# Reworking an antibody Fv against a COX assembly mitochondrial protein

The target is a COX assembly mitochondrial protein from the indigoferoid/millettioid clade, possibly one domain of it.

Target sequence: MRREDTCERVEKALRECHQRVPPGPSRNSACRHLNQALAMCLVSLACPEESEAVRTLCSTAGTALKRHQCQQAQLSLSRCLSSHQTIP

Starting design, an antibody Fv with heavy chain (H:) and light chain (L:): VH: QVQLVQSGAEVKKPGSSVKVSCKASGGFLPSYAFSWVRQAPGQGLEWMGGIIPIFGMTNYAQKFQGRVTITADESSAYMELSSLRSEDTAVYYCATLSLRRPRRALEYWGQGTLVTVSS VL: DIQMTQSPSTLSASVGDRVTITCRASQNINNYLAWYQQKPGKAPNLLIYKASNLYTGVPSRFSGSGSGTEFTLTISSLQPDDLATYYCQQSYSGGTFGQGTKVEVK

Predicted structure:
Amino acid sequence: MRREDTCERVEKALRECHQRVPPGPSRNSACRHLNQALAMCLVSLACPEESEAVRTLCSTAGTALKRHQCQQAQLSLSRCLSSHQTIP
Amino acid sequence: QVQLVQSGAEVKKPGSSVKVSCKASGGFLPSYAFSWVRQAPGQGLEWMGGIIPIFGMTNYAQKFQGRVTITADESSAYMELSSLRSEDTAVYYCATLSLRRPRRALEYWGQGTLVTVSS
Amino acid sequence: DIQMTQSPSTLSASVGDRVTITCRASQNINNYLAWYQQKPGKAPNLLIYKASNLYTGVPSRFSGSGSGTEFTLTISSLQPDDLATYYCQQSYSGGTFGQGTKVEVK
């Protein structure tokens, strides 16, 4: 399954949630998990290598070396996301 | 596709603030990022900053750091510029791009909002 | 911030001419470069994204090339509708525009 297809399905689900729940605090709570799922999907689409590195290196078990590698992966992802913030 | 409609022209005094709105329709806004770009009369385009609402992230050009605030809600993006000077007289544009199909370019542009700063 | 330098600032050309506009970045921006066309009183229109990809609805006489620090926009045969100001913009980090190139009738 292509990653773009996965984000499309999550986006559709979130859109449908927004159609059911009017704007406001109720929508934020009711649609929260779908919003988080779309955000995670879009992160993977925008920064695929950086997000994969975080996923693999930042598991809960690790040595001091692995914790350092996780921190470096998180910094790399943050830099990549910041580049998309400045869009185009 | 996405359509962007901006708030109307404003005349402001030096030292005051302006907030320009940009209402988006036709797309699903959580999948979009917004930028603000201005153009002084007879001058080129100047990027001010942007927001990616679903990531909870903003970024500002260094020139505007401390004076600009960019926010968004479920239908609109906003740009507030404080401590206005005559040099801030310009047309202010909002523009978007899709995060799902990231062309890394501003695909959809608002009509522009003229802000005139004069005493 | 990444500086973008366009040349020339103004270009005079006749209908039918081949027009080339150059954009140079102060550091490597890979292929994250867009070109826009703007006519007086109007918002810019996207022409080219990621250095060489033609945006939907843009005539095929427009093309883009380059990577790294040097980029070009080419109009193979200038038309009256192409008389406008053209901007490059980097999308690697920040959104810095070039200063623009005004294309005028000779």
């Amino acid at each position: 399954m292509r990653r773009e297809d996965t984000c499309e399905r999550v986006e559709k689900a979130l859109r449908e949630c927004h159609q059911r729940v009017p704007p406001g605090p109720s929508r934020n709570s009711a649609c929260r998990h779908l919003n988080q799922a779309l955000a995670m999907c879009l992160v993977s689409l925008a920064c695929p290598e950086e997000s994969e590195a975080v996923r693999t290196l930042c598991s809960t078990a690790g040595t001091a070396l692995k914790r350092h590698q996780c921190q470096q992966a998180q910094l790399s992802l943050s830099r990549c996301l910041s580049s998309h913030q400045t869009i185009p | 596709q996405v359509q962007l409609v901006q708030s109307g022209a404003e005349v402001k005094k030096p030292g005051s603030s302006v907030k320009v709105s940009c209402k988006a329709s036709g797309g699903f806004l959580p999948s979009y990022a917004f930028s603000w770009v201005r153009q002084a009369p007879g001058q080129g385009l100047e990027w001010m900053g942007g927001i990616i609402p679903i990531f909870g992230m903003t970024n500002y050009a260094q020139k505007f750091q401390g004076r600009v605030t960019i926010t968004a809600d479920e239908s609109s993006a906003y740009m507030e510029l404080s401590s206005l000077r005559s040099e801030d007289t310009a047309v202010y544009y909002c523009a978007t791009l899709s995060l799902r199909r990231p062309r890394r370019a501003l695909e959809y542009w608002g009509q522009g909002t003229l802000v005139t700063v004069s005493s | 911030d990444i500086q973008m330098t366009q040349s020339p600032s103004t270009l005079s050309a006749s209908v039918g001419d081949r027009v080339t506009i150059t954009c140079r970045a102060s550091q490597n921006i890979n292929n994250y470069l867009a070109w826009y066309q703007q006519k007086p009183g109007k918002a810019p229109n996207l022409l080219i994204y990621k250095a060489s990809n033609l945006y939907t609805g843009v005539p095929s006489r427009f093309s883009g090339s380059g990577s790294g620090t040097e980029f070009t926009l080419t109009i193979s045969s200038l038309q009256p509708d192409d008389l406008a100001t053209y901007y490059c913009q980097q999308s690697y980090s920040g959104g810095t525009f070039g200063q623009g190139t005004k294309v005028e009738v000779k």

Every structure, contact and effect on binding described here was computed, not measured in an experiment. Antibody residues carry the prefix H: or L:, residues without one belong to the target, and numbering is sequential along each chain.

## H:L99->E

H:L99 sits in CDR-H3, where its nonpolar side chain packed against the target's L42. The change put a negatively charged glutamate there. Set against the running best, at this point the starting design, the variant was predicted to be a far inferior binder, so the start was kept. The model did not settle on a dependable placement for E99, so its contacts can't be read. A likely reason is that a charge suits a leucine neighbor poorly.

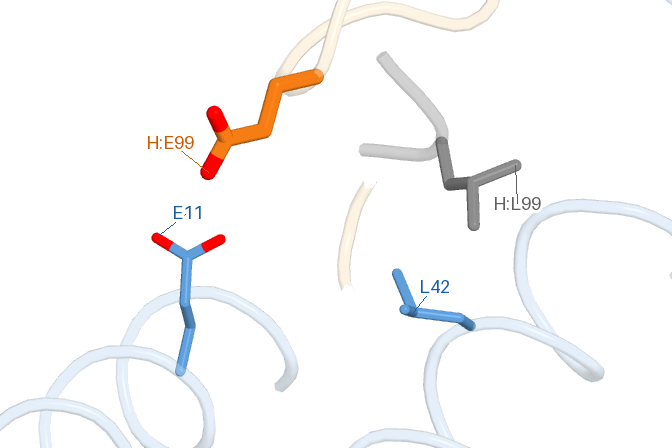
H:L99->E laid onto the earlier design's pose, with the old side chain in gray, the new one in orange and the target's E11 and L42 in blue. The close-ups each come from a single predicted structure, whose polar contacts are dashed; a bond that most other predictions lack is treated as absent in the text.

## H:I52->H + H:N59->L + H:R104->Q

Two of these residues are in CDR-H2: H:I52 packed on H84 and Q85, and H:N59 on Q85. The third, H:R104 in CDR-H3, hydrogen-bonded to S83 and H84 and also packed on H84. With all three changes, the predicted affinity for the target fell sharply, and the running best stayed as it was. No new contacts could be assigned with confidence. Replacing arginine with the shorter, uncharged glutamine may have weakened the hold on S83 and H84, but the three effects can't be separated.

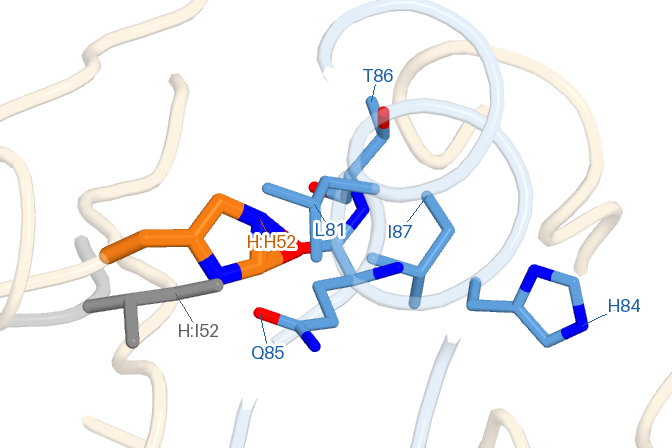
H:I52->H, shown with the target's L81, H84, Q85, T86 and I87.

## H:I54->E

H:I54, also in CDR-H2, packed on a nonpolar patch of the target made by L38, A39 and L42. Glutamate took its place. This was likely a poorer binder than the running best, by the prediction, and it was not carried forward. The new side chain had no reliable modelled position. The plain inference is that a charged group gains little from a patch of leucines and alanine.

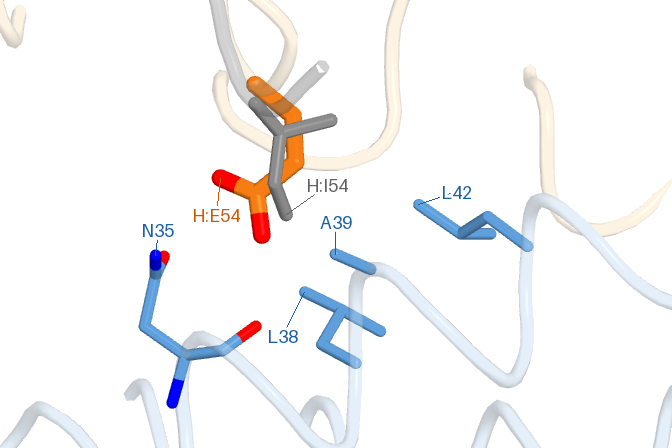
H:I54->E, shown with the target's N35, L38, A39 and L42.

## H:R100->A

H:R100 in CDR-H3 formed salt bridges with E8 and E11 and packed on E8 and L42. Alanine removes both the charge and most of the bulk. Against the running best, H:R100->A was predicted to lose on binding, and the start remained the design to beat. The variant's contacts were too uncertain to describe. Alanine probably leaves too little side chain to replace what the arginine touched.

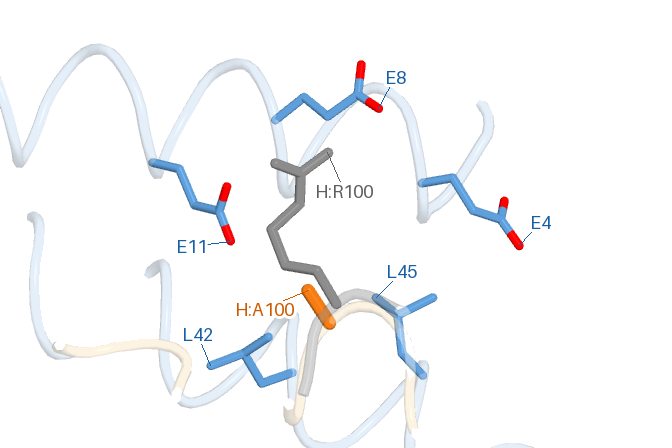
H:R100->A, shown with the target's E4, E8, E11, L42 and L45.

## H:F28->L

H:F28 in CDR-H1 had a broad set of neighbors on the target: E11, L14, R15, H18 and L38. Leucine is also nonpolar, but smaller and without the aromatic ring. Bearing this substitution, the binder was predicted to bind the target less strongly, and the change was dropped. The model gave no trustworthy view of L28, though a smaller side chain would be expected to cover less of that surface.

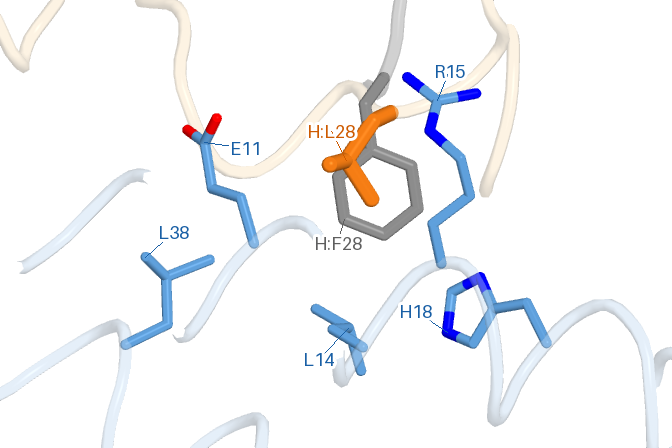
H:F28->L, shown with the target's E11, L14, R15, H18 and L38.

## L:G95->A

L:G95 lies in CDR-L3, and made only marginal contact with T86. Alanine adds a single methyl group. The predicted effect was binding neither stronger nor weaker, so the running best was left unchanged. In the model, A95 did pack on T86, and H:F55 picked up a contact with A39. Such small gains were apparently not enough to matter.

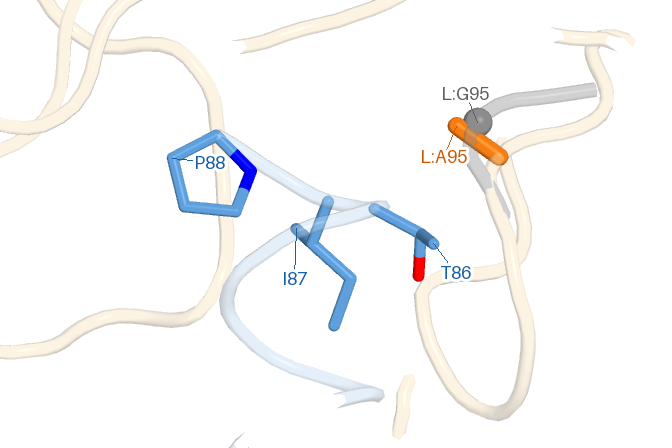
L:G95->A, shown with the target's T86, I87 and P88.

## H:F28->W

Here H:F28, with its contacts to E11, L14, R15, H18 and L38, was changed to tryptophan, which keeps an aromatic side chain but makes it larger. Compared with the running best, the variant's predicted binding was inferior, and phenylalanine stayed. W28 could not be placed with confidence. Since the smaller leucine also lost, the site may simply favor something of phenylalanine's size.

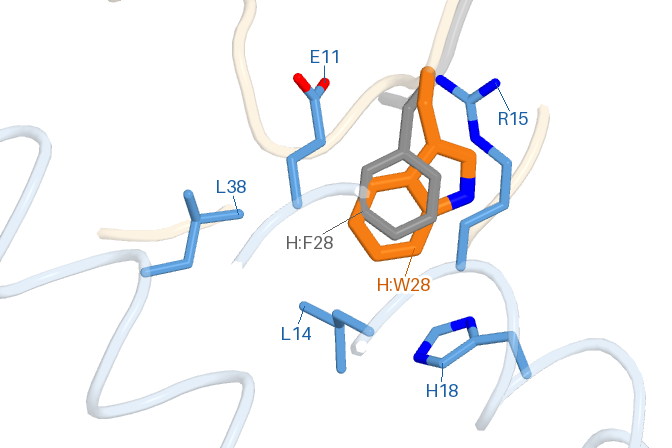
H:F28->W, shown with the target's E11, L14, R15, H18 and L38.

## H:L99->I

H:L99, packed on L42, was changed to isoleucine, which is just as nonpolar but branches closer to the backbone. With H:L99->I, the predicted affinity for the target fell, and the running best kept its leucine. Again the new contacts were unclear. Polarity can't explain this loss, so the shape of the side chain may count here too.

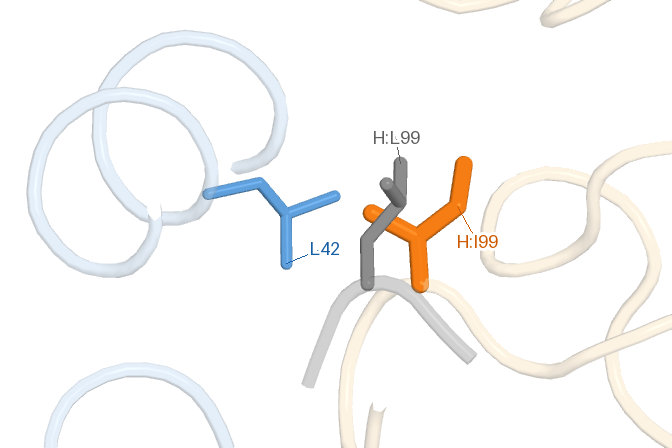
H:L99->I, shown with the target's L42.

## H:I52->G + H:I54->L + H:R101->E

H:I52 packed on H84 and Q85, H:I54 on L38, A39 and L42, and H:R101 in CDR-H3 formed a salt bridge with E4. The combined variant was likely a much poorer binder than the running best, according to the prediction, and none of it was kept. The modelled interface was too unsure to list replacements. Glutamate at 101 would swap an attraction to E4 for a repulsion, a plausible contributor, but the trial doesn't isolate it.

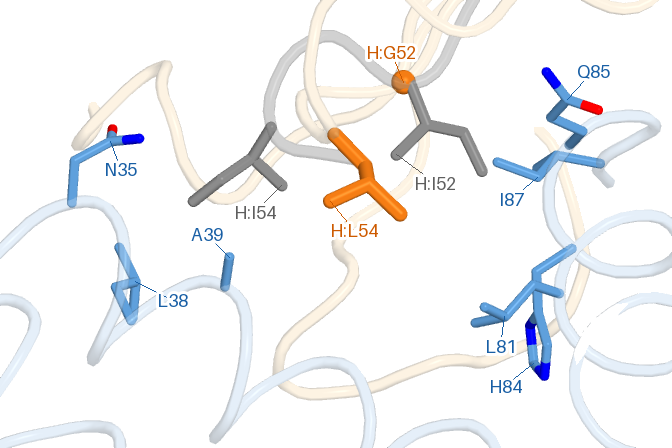
H:I54->L and H:I52->G laid onto the earlier design's pose, with the target's N35, L38, A39, L81, H84, Q85 and I87.

## H:R100->L

H:R100, with its salt bridges to E8 and E11 and its packing on E8 and L42, was changed to leucine. Against the running best, H:R100->L was predicted to win on binding, and it became the new running best. L100 packed on C7, E8, E11 and L42, and H:S31 gained packing on E11. H:E74 lost its packing on R27, and H:R104 its hydrogen bond to S83. Nonpolar contact with C7 and L42 may have outweighed the lost charge pairs, something alanine is too small to offer.

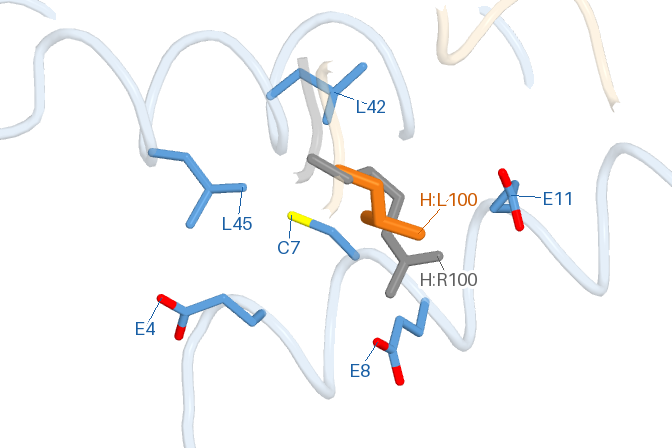
H:R100->L, shown with the target's E4, C7, E8, E11, L42 and L45.

## H:L97->Y

With L100 now in place, the next change was at H:L97 in CDR-H3, which packed on P88. Bearing tyrosine there, the binder was predicted to bind the target less strongly, and the running best kept L97. Y97 packed on I87 instead of P88, while H:E74 regained packing on R27. The contacts amount to a trade and don't clearly explain the loss.

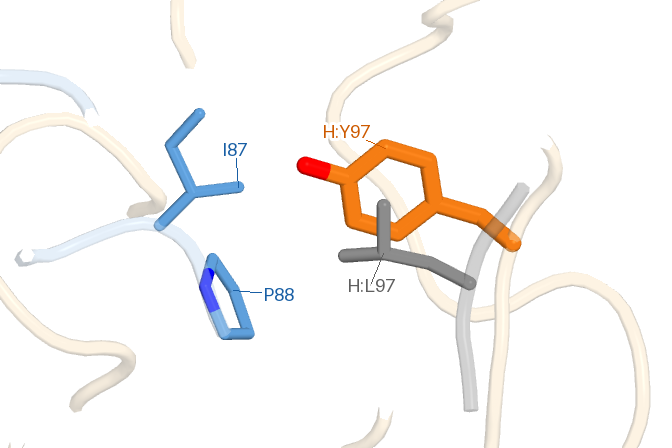
H:L97->Y, shown with the target's I87 and P88.

## H:P30->R + H:L97->Y + H:E107->L

This design tried tyrosine at 97 again, with two companions. H:P30 in CDR-H1 packed on L14, H:L97 packed on P88, and H:E107 in CDR-H3 had no steady contact with the target. The predicted effect was stronger binding, and all three changes were carried forward.

The pose shifted. R30 kept its packing on L14 and added a hydrogen bond to N35. The side chain of Y97 now hydrogen-bonded to the backbone of H84 and I87, and to H84 itself, while packing on H84, I87 and P88. L107 still had no steady contact. H:I52 gained packing on H84, H:F55 on A39, and H:M57 a backbone hydrogen bond to Q85; H:S31 lost its packing on E11. Tyrosine can both pack and hydrogen-bond, which seems to have paid off only in this company.

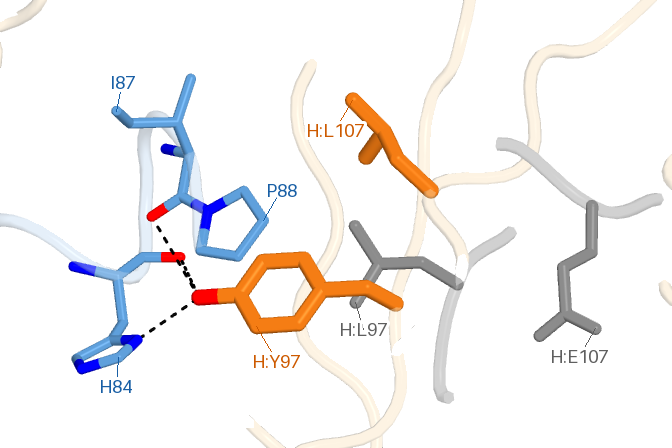
H:L97->Y and H:E107->L, shown with the target's H84, I87 and P88.

## H:T58->I + H:L100->I + L:S91->T

H:T58 in CDR-H2 only grazed Q85, H:L100 packed on C7, E8 and L42, and L:S91 in CDR-L3 packed on S83, T86 and I87. Measured against the running best, this triple variant's predicted binding was far inferior, and the running best stood. The pose moved. I58 formed a backbone hydrogen bond to Q85, and I100 packed on E4, C7, E8 and E11 but no longer on L42. T91 had only slight contact with I87 and P88. H:Y97 lost its packing on H84 and its hydrogen bond to that residue, though its bonds to backbone were not among the losses. The damage was spread out, so no single change can be blamed.

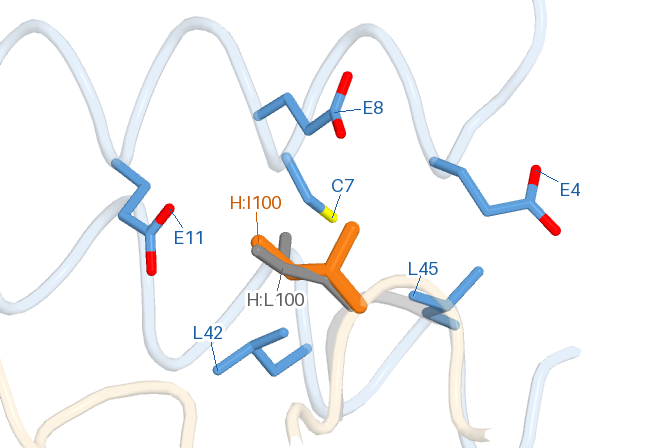
H:L100->I, shown with the target's E4, C7, E8, E11, L42 and L45.

## H:R30->G + H:I52->F + H:R101->K

H:R30 packed on L14 and hydrogen-bonded to N35, and H:I52 packed on H84 and Q85. H:R101 made salt bridges with E4 and E8, despite sitting near the like-charged R2. With these changes, the predicted affinity for the target dropped heavily, and all three were discarded. G30 was left with faint contact to L38 and L42, F52 had no steady contact, and K101 only skimmed E4. H:F28 lost packing on L14 and H18, and H:F55 on L81. Glycine has no side chain to replace arginine's contacts, but the wider shift in pose blurs the causes.

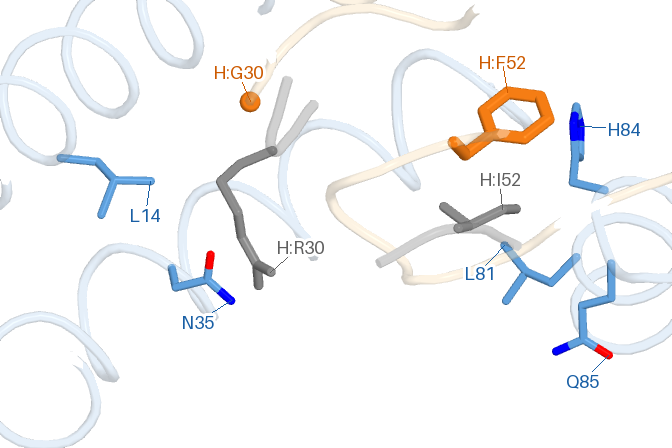
H:I52->F and H:R30->G, shown with the target's L14, N35, L81, H84 and Q85.

## H:F28->A + H:G50->L + H:I52->T

H:F28 packed on E11, L14, R15 and H18, H:I52 on H84 and Q85, while H:G50 in CDR-H2 was only just within reach of Q85. The result was likely a much poorer binder than the running best, in the model's estimate, and the earlier residues stayed. No contacts could be trusted for the replacements. Two of the changes trim nonpolar bulk that had been touching the target, which may be part of the story.

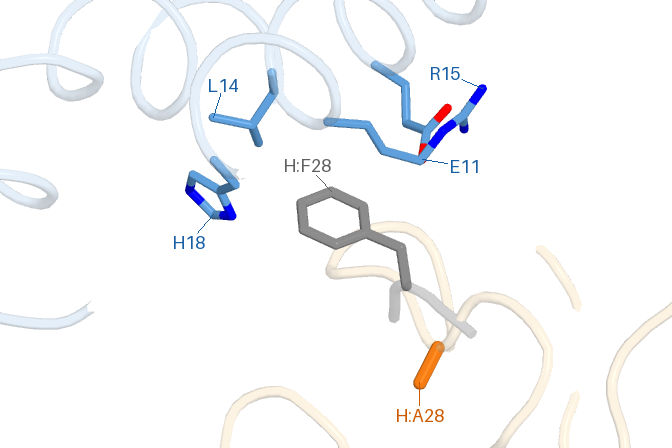
H:F28->A, shown with the target's E11, L14, R15 and H18.

## H:L100->W

H:L100, packed on C7, E8 and L42, was changed to the much larger tryptophan. Against the running best, H:L100->W was predicted to lose on binding, so leucine remained. W100 itself touched more of the target: it packed on C7, E8, E11, L38 and L42 and hydrogen-bonded to E11. Its neighbors paid, however. H:R30 lost packing on L14, H:L99 lost packing on L42, and H:R101 lost its salt bridge with E8. The extra bulk probably disturbed them.

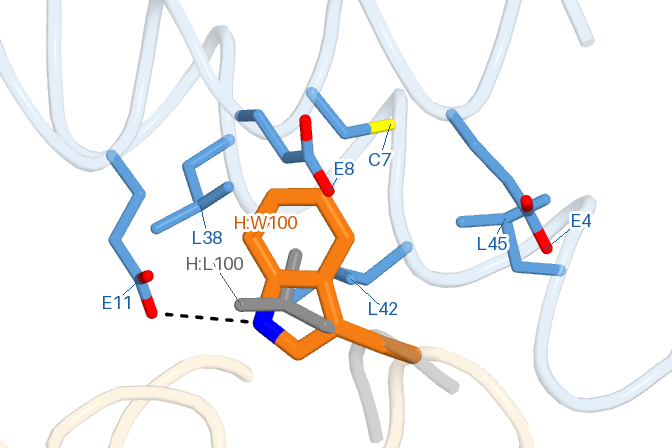
H:L100->W, shown with the target's E4, C7, E8, E11, L38, L42 and L45.

## H:G50->D

H:G50, barely in contact with Q85, was changed to aspartate, adding a negative charge. Bearing this substitution, the binder was predicted to bind the target far less strongly, and glycine was retained. D50 made only weak contact with Q85 and T86, and the pose shifted. H:F55 lost packing on A39, H:M57 its backbone hydrogen bond to Q85, and H:E74 its hydrogen bond to H18. A charged side chain where there had been none may have upset the surrounding fit.

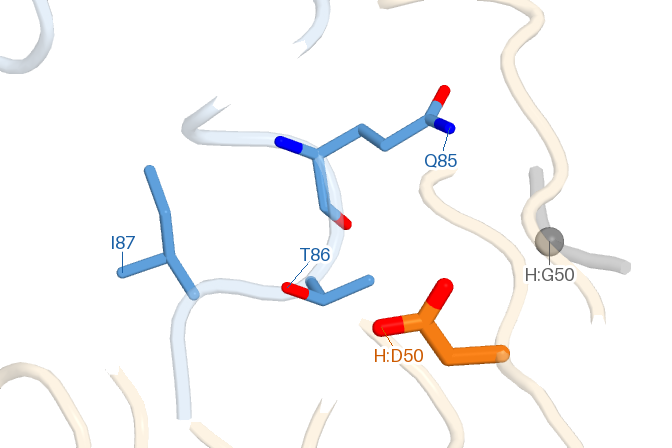
H:G50->D, shown with the target's Q85, T86 and I87.

## H:S35->A + H:L99->Q + H:R101->L

H:S35 in CDR-H1 had only light contact with Q85 and T86. H:L99 packed on L42 and H84, and H:R101 held salt bridges with E4 and E8 while lying close to R2. The predicted effect of the three changes was much weaker binding, and the running best stayed in place. The new contacts could not be resolved. Leucine at 101 can't form salt bridges, and glutamine at 99 is more polar than leucine; either could have contributed.

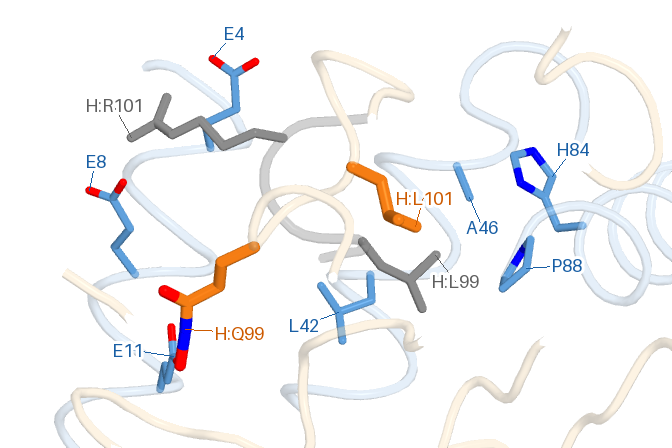
H:R101->L and H:L99->Q, shown with the target's E4, E8, E11, L42, A46, H84 and P88.

## The best design

The overall best was the design carrying H:R100->L together with H:P30->R, H:L97->Y and H:E107->L. It was predicted to bind far more strongly than the start, with moderate confidence in its modelled interface.

Final design, heavy chain then light chain: VH: QVQLVQSGAEVKKPGSSVKVSCKASGGFLRSYAFSWVRQAPGQGLEWMGGIIPIFGMTNYAQKFQGRVTITADESSAYMELSSLRSEDTAVYYCATYSLLRPRRALLYWGQGTLVTVSS VL: DIQMTQSPSTLSASVGDRVTITCRASQNINNYLAWYQQKPGKAPNLLIYKASNLYTGVPSRFSGSGSGTEFTLTISSLQPDDLATYYCQQSYSGGTFGQGTKVEVK

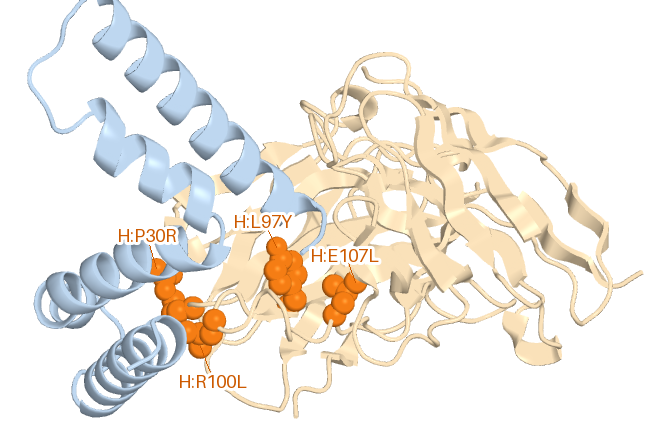
The whole final complex, with the target in pale blue, the binder in pale orange and the side chains that differ from the start as orange spheres.

## What this target wants from a binder

The predictions favor a mostly nonpolar heavy-chain surface against the target's L38, A39, L42 and neighboring residues. H:F28 looks best left as phenylalanine, since leucine and tryptophan each lost alone. H:L99 favors leucine: glutamate cost a great deal and isoleucine cost something. H:I54 should avoid glutamate, while leucine there was tried only in company. H:I52, against H84 and Q85, was changed only in losing combinations, so keeping it is the cautious choice.

Position H:100 favors a mid-sized nonpolar side chain. Leucine beat arginine, while alanine and tryptophan each fell short; isoleucine remains unresolved because it came with other changes. Salt bridges are thus not always worth keeping, even beside E8 and E11. At H:R101, however, the positive charge facing E4 and E8 seems worth preserving, though its replacements were never tested alone.

Near H84, I87 and P88, tyrosine at H:97 offers both packing and hydrogen bonds, but it lost alone and won only alongside R30 and L107. Those three are best treated as a set. H:G50 should stay small and uncharged, as aspartate was very costly there.

The light chain adds contacts through L:Y32 and L:Y92 around R79, and L:S91 near S83, T86 and I87. It was hardly explored: alanine at L:G95 was neutral, and threonine at L:S91 was never isolated. Above all, the predictions advise against placing acidic groups in the nonpolar patch, and against judging a change by its own contacts while ignoring what its neighbors lose.